A binder for this site had to grip helices on which small greasy patches lie among long, charged side chains. Covering the nonpolar atoms pays off only if the nearby charges keep their water or find new partners. The target was a fungal protein annotated as similar to Altered inheritance of mitochondria protein 1 (P39724), and the binder was a nanobody, numbered here sequentially along its chain.

Target: MLRLYRSFSTTVRRLNLAPPAELDAQELHVFKKLNAALEPTRLQVQDISGGCGSMYAIEIASSKFKGIPMVKQHRLVNEVIAEEIKTWHGVRLTTKAD

Starting nanobody: EVQLVESGGGLVEAGGSLRLSCVASGLTSSIKIMAWFRQVPGQEREFVSHIFWRSGVTYYADSVKGRFTISRDNAKNAMYLQMNELKPDDTAVYYCAARNTYYGPATRAENYDFWGQGTQVTVSS

The two are predicted to dock like this:
Amino acid sequence: MLRLYRSFSTTVRRLNLAPPAELDAQELHVFKKLNAALEPTRLQVQDISGGCGSMYAIEIASSKFKGIPMVKQHRLVNEVIAEEIKTWHGVRLTTKAD
Amino acid sequence: EVQLVESGGGLVEAGGSLRLSCVASGLTSSIKIMAWFRQVPGQEREFVSHIFWRSGVTYYADSVKGRFTISRDNAKNAMYLQMNELKPDDTAVYYCAARNTYYGPATRAENYDFWGQGTQVTVSS
């Protein structure tokens, strides 16, 4: 019964990219989620509704998009942030394989 | 709260095929990513393939690309690994794994919370 015990130290899950300091709470939440899940080389998350939190633009480049068609790249992003998208009026999504 | 049971392992000659199955039970609605790992005695578990559960997007280790196909059936809470063109180097215990989060690389075994008991695949030549 040798269970791998999960340590309370401290391997903080590293973000690939440092989030910009200017992100509001929701932008930062979405940024961190996408950064951890898809390991992007470029990531922008912006509330484009004037701060109302209802419409977002997301630009993301990742090697995880290589070899899959754009429809599947978008589905993957939508899967990762499905809970957040439910509360939005819309999202503009740009994905790039790199 | 998630239980995983693998099946389908066995003995096969090089160049042959096997299909592994993994059935999930318990609190399966929370599953985000499922994967296959394999292990040779004395070595760490090696990533084979993973699938994002809802979108069905799949990823493979370079050593199995083109030969192995991961798939899932959400209605049955089942994941499969079709293994074609098997080589002696594919001999290992194959494990089904699942996790309830998207955080962290899906290719690392330590990022998975639930594991099956494993099924032996032996490729003779």

All structures and binding effects below came from computer prediction, not from experiments.

At the start, the nanobody's CDR2 loop lay against the target's R75, L76 and E79, with Y59 reaching target K64. In CDR3, Y102 and Y103 covered target K33, A36, A37, E79 and V80. A script made each candidate by placing substitutions in the current lead, initially this starting design.

## Candidate 1: R54Y+S55L

In CDR2, R54 and S55 both packed and hydrogen-bonded against target E79, and S55 also touched target R75. Predicted binding was reduced. No reliable binding mode emerged, perhaps because two bulky, less polar side chains suited the glutamate poorly.

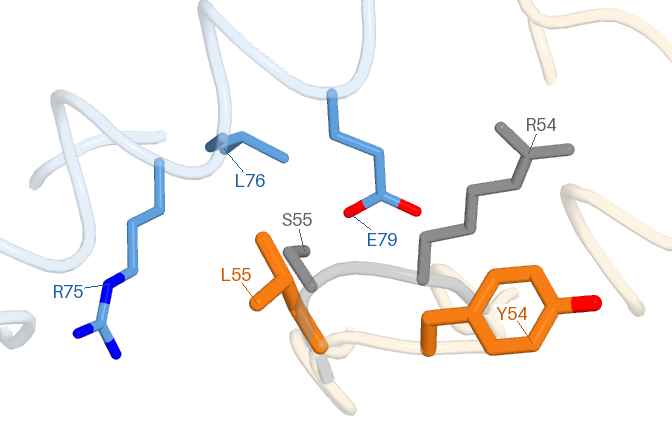
R54Y+S55L near target R75, L76 and E79, with old side chains gray, new ones orange and target residues blue. Each close-up shows one of several predicted models, with close polar atoms joined by dashes; the text counts only contacts that most of the models share.

## Candidate 2: R54G+F114W

R54 leaned on target E79, while F114 in CDR3 had no stable contact. The pair improved predicted binding and became the current lead. G54 kept the backbone hydrogen bond to E79 and W114 stayed off the target, suggesting that the arginine side chain was dispensable.

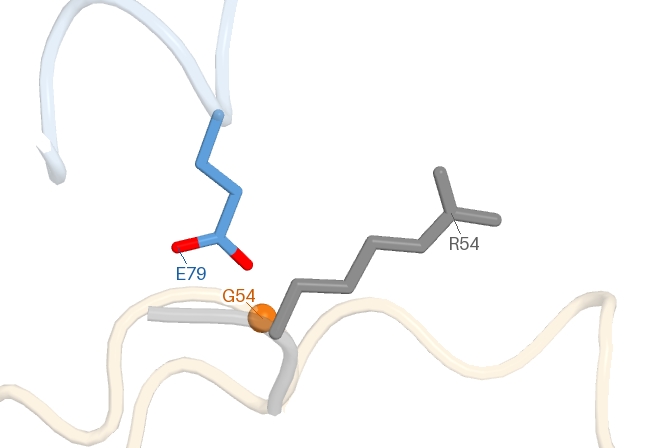
R54G beside target E79.

## Candidate 3: F52V+W53R+Y103T

F52 rested on target L76 and E79, W53 grazed E79, and Y103 met target R13 and A36. Predicted binding was sharply reduced, with no dependable placement. Removing three aromatic rings at once may have stripped away too much packing.

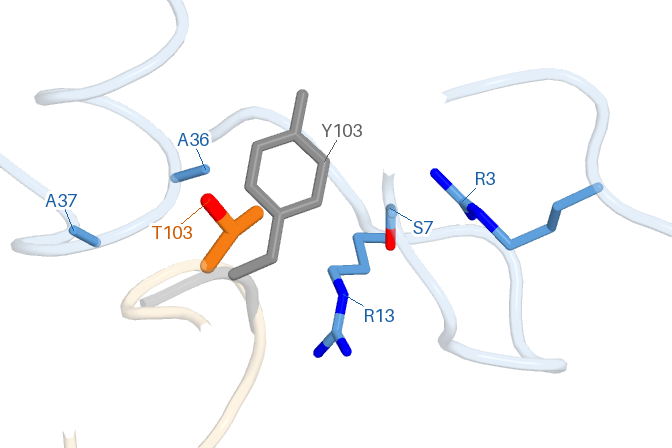
Y103T overlaid on the earlier pose, near target R13, A36 and A37.

## Candidate 4: T107S

T107 in CDR3 had no lasting contact with the target. Trimming its methyl group improved predicted binding, and the substitution was kept. S107 made no contact either, but Y103 gained target K33 while Y102 lost target A37, hinting at a resettled loop.

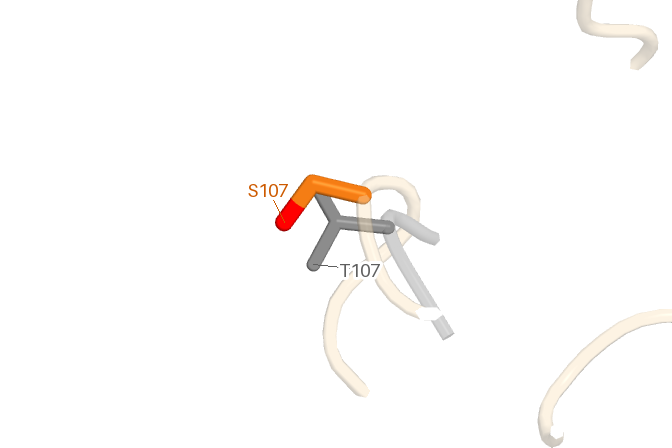
T107S, with no target residue close enough to draw.

## Candidate 5: T101N+Y103T

T101 made no regular contact, whereas Y103 covered target K33, A36 and A37. Predicted binding was improved, and both substitutions were carried forward. N101 stayed clear and T103 only brushed A36. The contacts did not explain the gain, though the ring was apparently not essential.

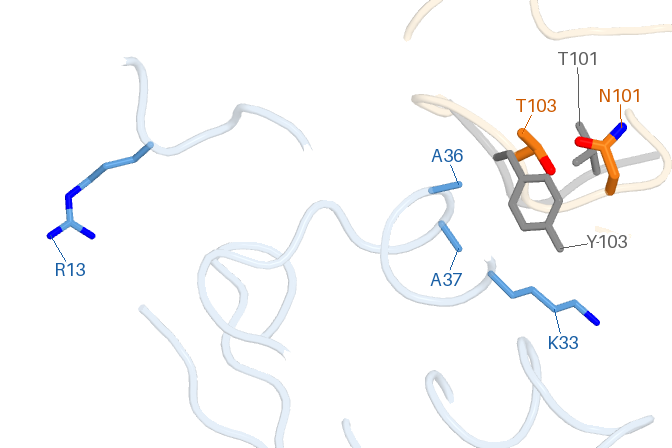
T101N+Y103T near target R13, K33, A36 and A37.

## Candidate 6: S55I+D113Q

S55 touched target R75 and hydrogen-bonded to E79 through both backbone and side chain; D113 in CDR3 had no stable partner. This combination reduced predicted binding. I55 packed on target R75 and L76, but the nanobody shifted, and positions 54 and 55 lost their hydrogen bonds to E79, a plausible cost. F52 also left E79, and V57 left L76.

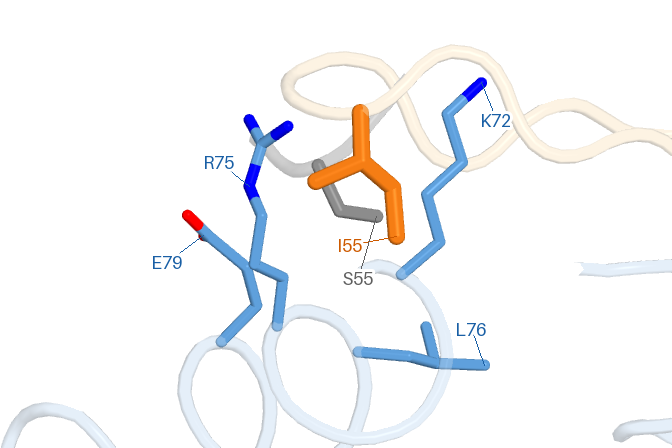
S55I among target K72, R75, L76 and E79.

## Candidate 7: S55I+R99Q

The same serine was replaced, now alongside R99, a CDR3 residue without lasting contacts. Predicted binding was improved, making this the current lead.

In a shifted pose, I55 packed on target K72, R75, L76 and E79 and retained the backbone bond to E79. The charged residues have hydrocarbon stems, which probably formed a greasy cradle with the leucine. F52 traded E79 for target L38, H50 bonded to target K64, and Y102 reached target K33, while V57 lost its packing. Q99 made no contact, yet the contrast with candidate 6 suggested that isoleucine's value depended on the accompanying substitution.

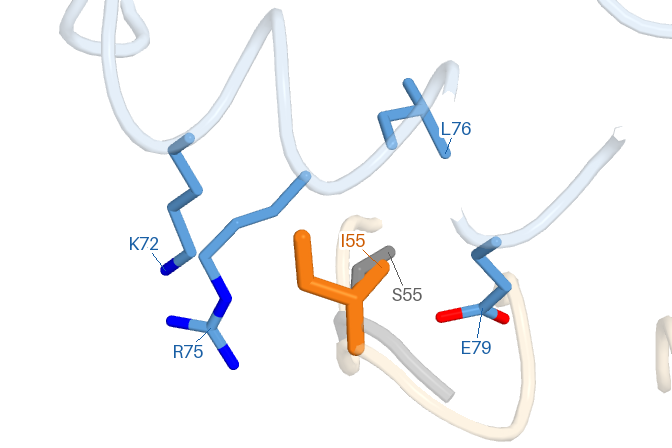
S55I among target K72, R75, L76 and E79, with the old binder overlaid on the new pose.

## Candidate 8: I33G+D113Q+W114F

Neither the nanobody's I33, in CDR1, nor D113 and W114 touched the target consistently. Together the substitutions improved predicted binding, and all were kept, restoring the original F114. None made a contact, and H50 lost its bond to target K64, so the interface offered no explanation.

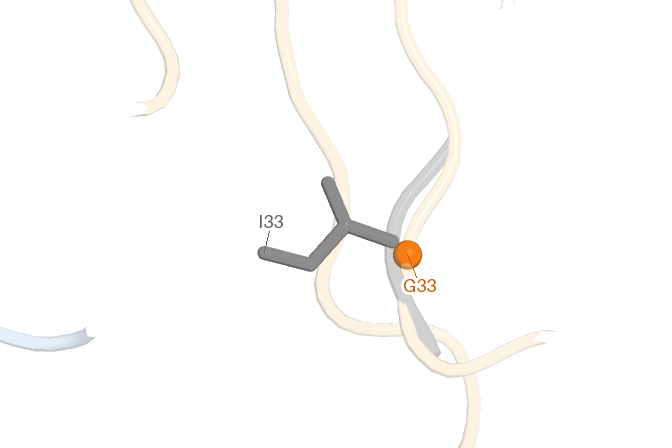
I33G, with no target residue near enough to show.

## Candidate 9: T103M

T103 only skimmed target A36. With methionine there, predicted binding was greatly reduced. M103 reached target H29 and K33, but Y102 moved from K33 and A37 to target E79, and P105 lost target E39. The new packing seemed to come at its neighbors' expense.

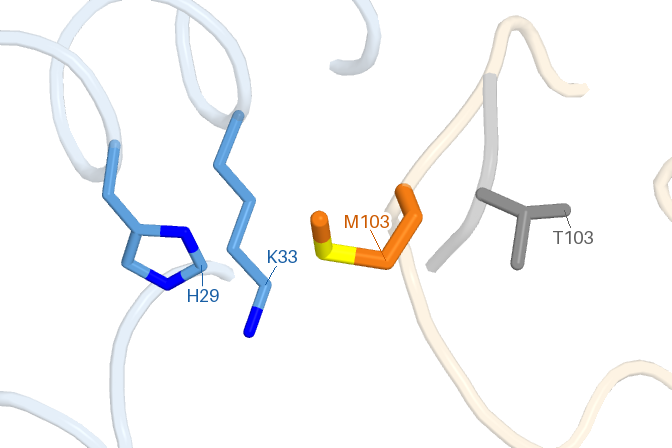
T103M near target H29 and K33, with the old binder overlaid on the new pose.

## Candidate 10: F52M+I55V

F52 covered target L38 and L76, and I55 spanned target K72, R75, L76 and E79. Predicted binding was strongly reduced, and the model found no convincing pose. Both replacements were hydrophobic, so shape probably mattered as well as greasiness.

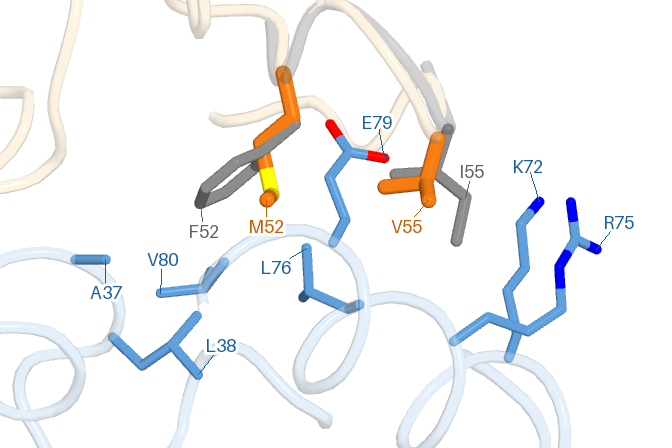
F52M+I55V overlaid on the earlier pose, near target L38, K72, R75, L76 and E79.

## Candidate 11: F52Y+Y102W+P105A

F52 sat on target L38 and L76, Y102 on target K33, A37 and V80, and P105 on target E39. The trio reduced predicted binding substantially. Those contacts survived, and more appeared: Y52 bonded to the target's A37 backbone, W102 reached A36, and the backbone of A106 bonded to E39. However, the pose moved and nanobody K32 lost its salt bridge to target E83, which may have outweighed the additions.

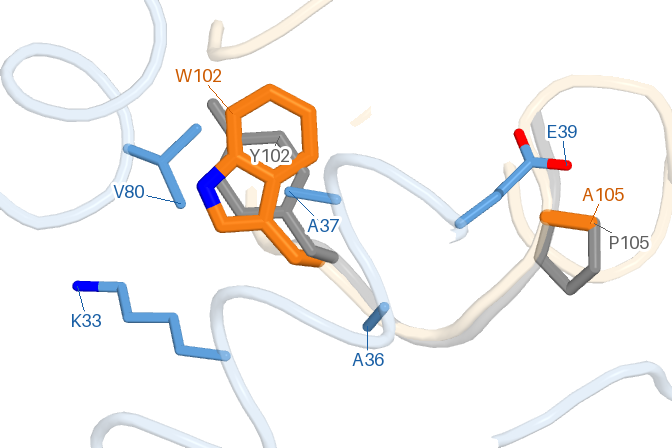
Y102W+P105A near target K33, A36, A37, E39 and V80, with the old binder overlaid on the new pose.

## Candidate 12: T103K

Lysine replaced the threonine at the edge of target A36. Predicted binding was reduced. K103 merely grazed target R14 and A36, perhaps bringing positive charge near the arginine without useful packing in return.

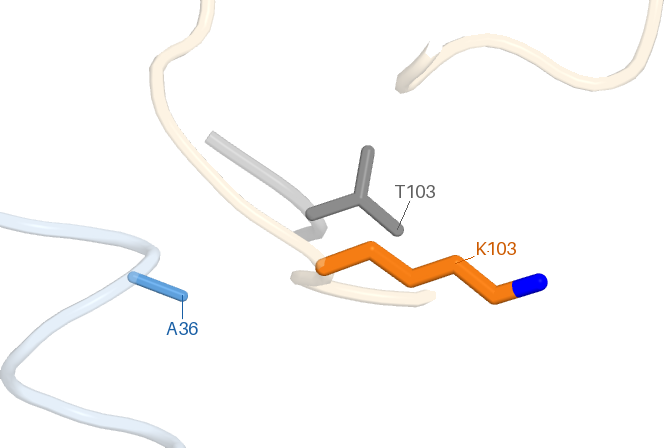
T103K beside target A36.

## Candidate 13: I55W+T103K

I55 lay between target K72, R75, L76 and E79, and T103 brushed target A36. Here predicted binding was markedly reduced, with no trustworthy pose. Since T103K alone had cost less, the large tryptophan probably added a poor fit.

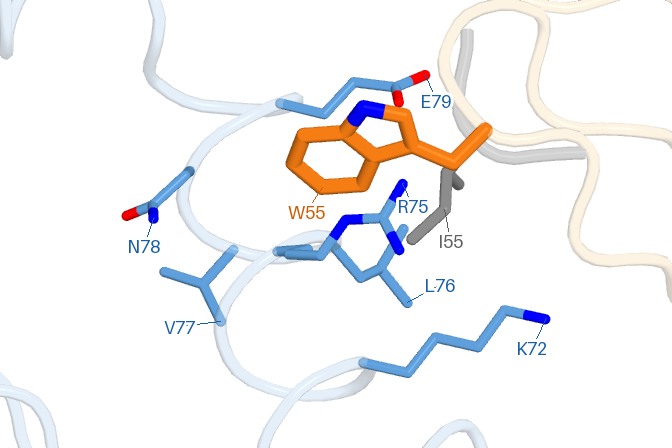
I55W overlaid on the earlier pose, near target K72, R75, L76 and E79.

## Candidate 14: I55Y

This time I55, with its four target neighbors, changed alone. The result was greatly reduced predicted binding. Y55 kept target R75 and E79, including the backbone bond, but lost K72 and L76. F52 regained E79 and V57 regained L76, which apparently could not compensate for a flat ring fitting worse than a branched chain.

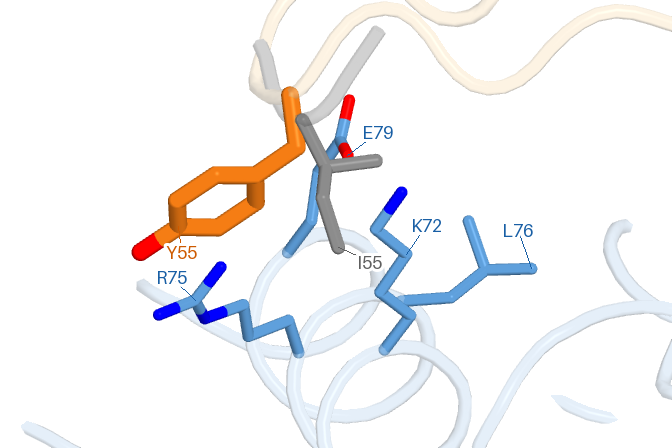
I55Y among target K72, R75, L76 and E79.

## Candidate 15: V57A+E110Q

V57 in CDR2 lightly touched target K72, and E110 in CDR3 had no regular partner. Predicted binding was reduced by a wide margin. A57 lost that touch and Q110 grazed target V12, changes too small to explain the drop.

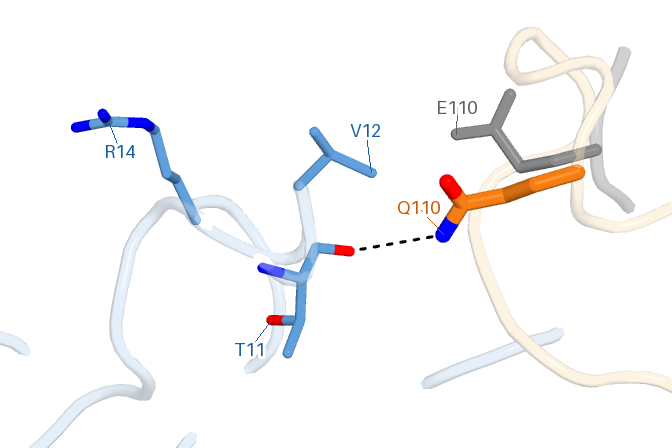
E110Q near target T11, V12 and R14.

## Candidate 16: T103H

Histidine took over from the threonine bordering target A36. It reduced predicted binding heavily. H103 still only brushed A36, while Y102 left target K33 and hydrogen-bonded to target E79. As with methionine, disturbing the adjacent tyrosine was a possible cause.

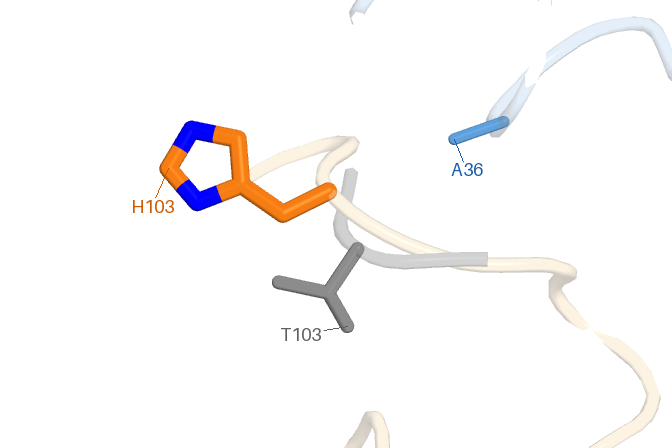
T103H beside target A36.

## Candidate 17: G54Y+I55S

Both old residues held target E79 through their backbones, and I55 also packed along the target's K72–E79 stretch. Predicted binding was severely reduced. No credible pose remained, as with Y54 in candidate 1, though losing the isoleucine could equally have been responsible.

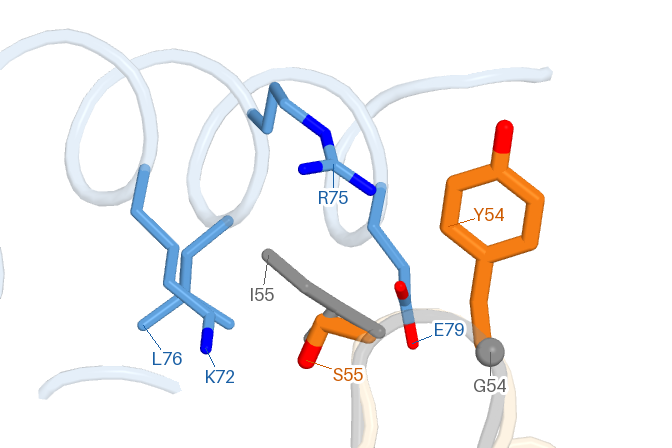
G54Y+I55S overlaid on the earlier pose, near target K72, R75, L76 and E79.

## Candidate 18: I55A+R108V

I55 packed on target K72, R75, L76 and E79; R108 in CDR3 had no stable contact. The pair left predicted binding much reduced. A55 retained only its backbone bond to E79, and V108 made no contact. F52, W53 and V57 gained contacts on that helix, but Y102 lost target K33 and A37 and P105 lost target E39. Alanine was probably too short to fill isoleucine's place, although R108V may have contributed.

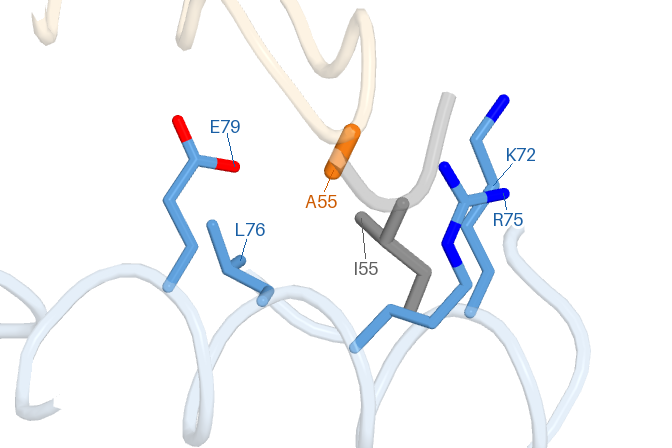
I55A among target K72, R75, L76 and E79.

## Candidate 19: Y59R+E110T

Y59 in CDR2 packed on target K64 and hydrogen-bonded to its backbone, while E110 had no fixed partner. Predicted binding was drastically reduced, and no reliable complex emerged. Arginine beside lysine could be repulsive, but E110 had also changed in candidate 15, so its loss might matter too.

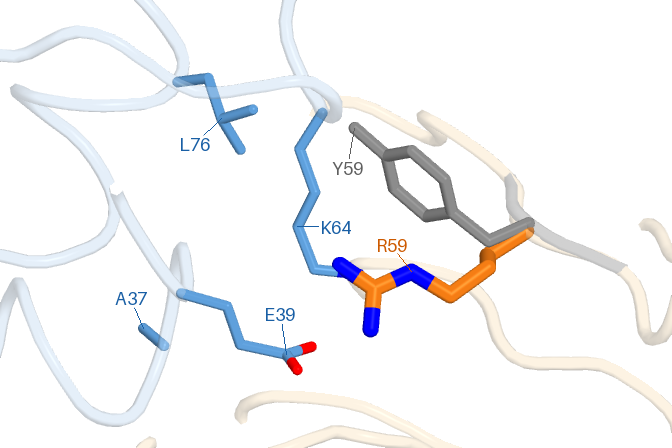
Y59R overlaid on the earlier pose, near target A37, E39, K64 and L76.

## What this target wants

The best design was candidate 8, carrying I33G+R54G+S55I+R99Q+T101N+Y103T+T107S+D113Q. Its interface was confidently modelled, and its predicted binding was greatly improved over the start.

Final nanobody: EVQLVESGGGLVEAGGSLRLSCVASGLTSSIKGMAWFRQVPGQEREFVSHIFWGIGVTYYADSVKGRFTISRDNAKNAMYLQMNELKPDDTAVYYCAAQNNYTGPASRAENYQFWGQGTQVTVSS

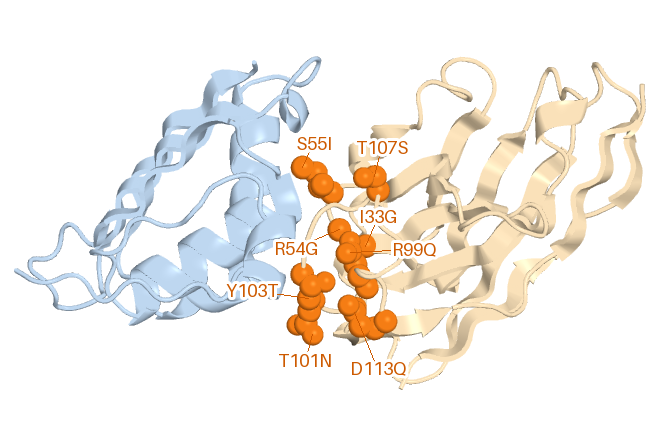
The final complex, with the target pale blue, the nanobody pale orange and side chains that differ from the start as orange spheres.

The predictions favored a closely fitted hydrophobic center in CDR2: phenylalanine at 52 over target L38 and L76, and isoleucine at 55 among target K72, R75, L76 and E79. Glycine sufficed at 54, where the backbone, like that of 55, hydrogen-bonded to E79. Around this center, the preferred design placed tyrosine 59 on target K64, tyrosine 102 on target K33, A37 and V80, proline 105 on target E39, and lysine 32 in a salt bridge with target E83.

The clearest things to avoid, each tested alone, were tyrosine at 55 and methionine, histidine or lysine at 103, where a small threonine was preferred. Support for keeping F52, V57, Y59, Y102, P105 and E110 was less direct, because they changed only in combinations. Above all, the predictions favored preserving the fit of both loops over collecting extra contacts.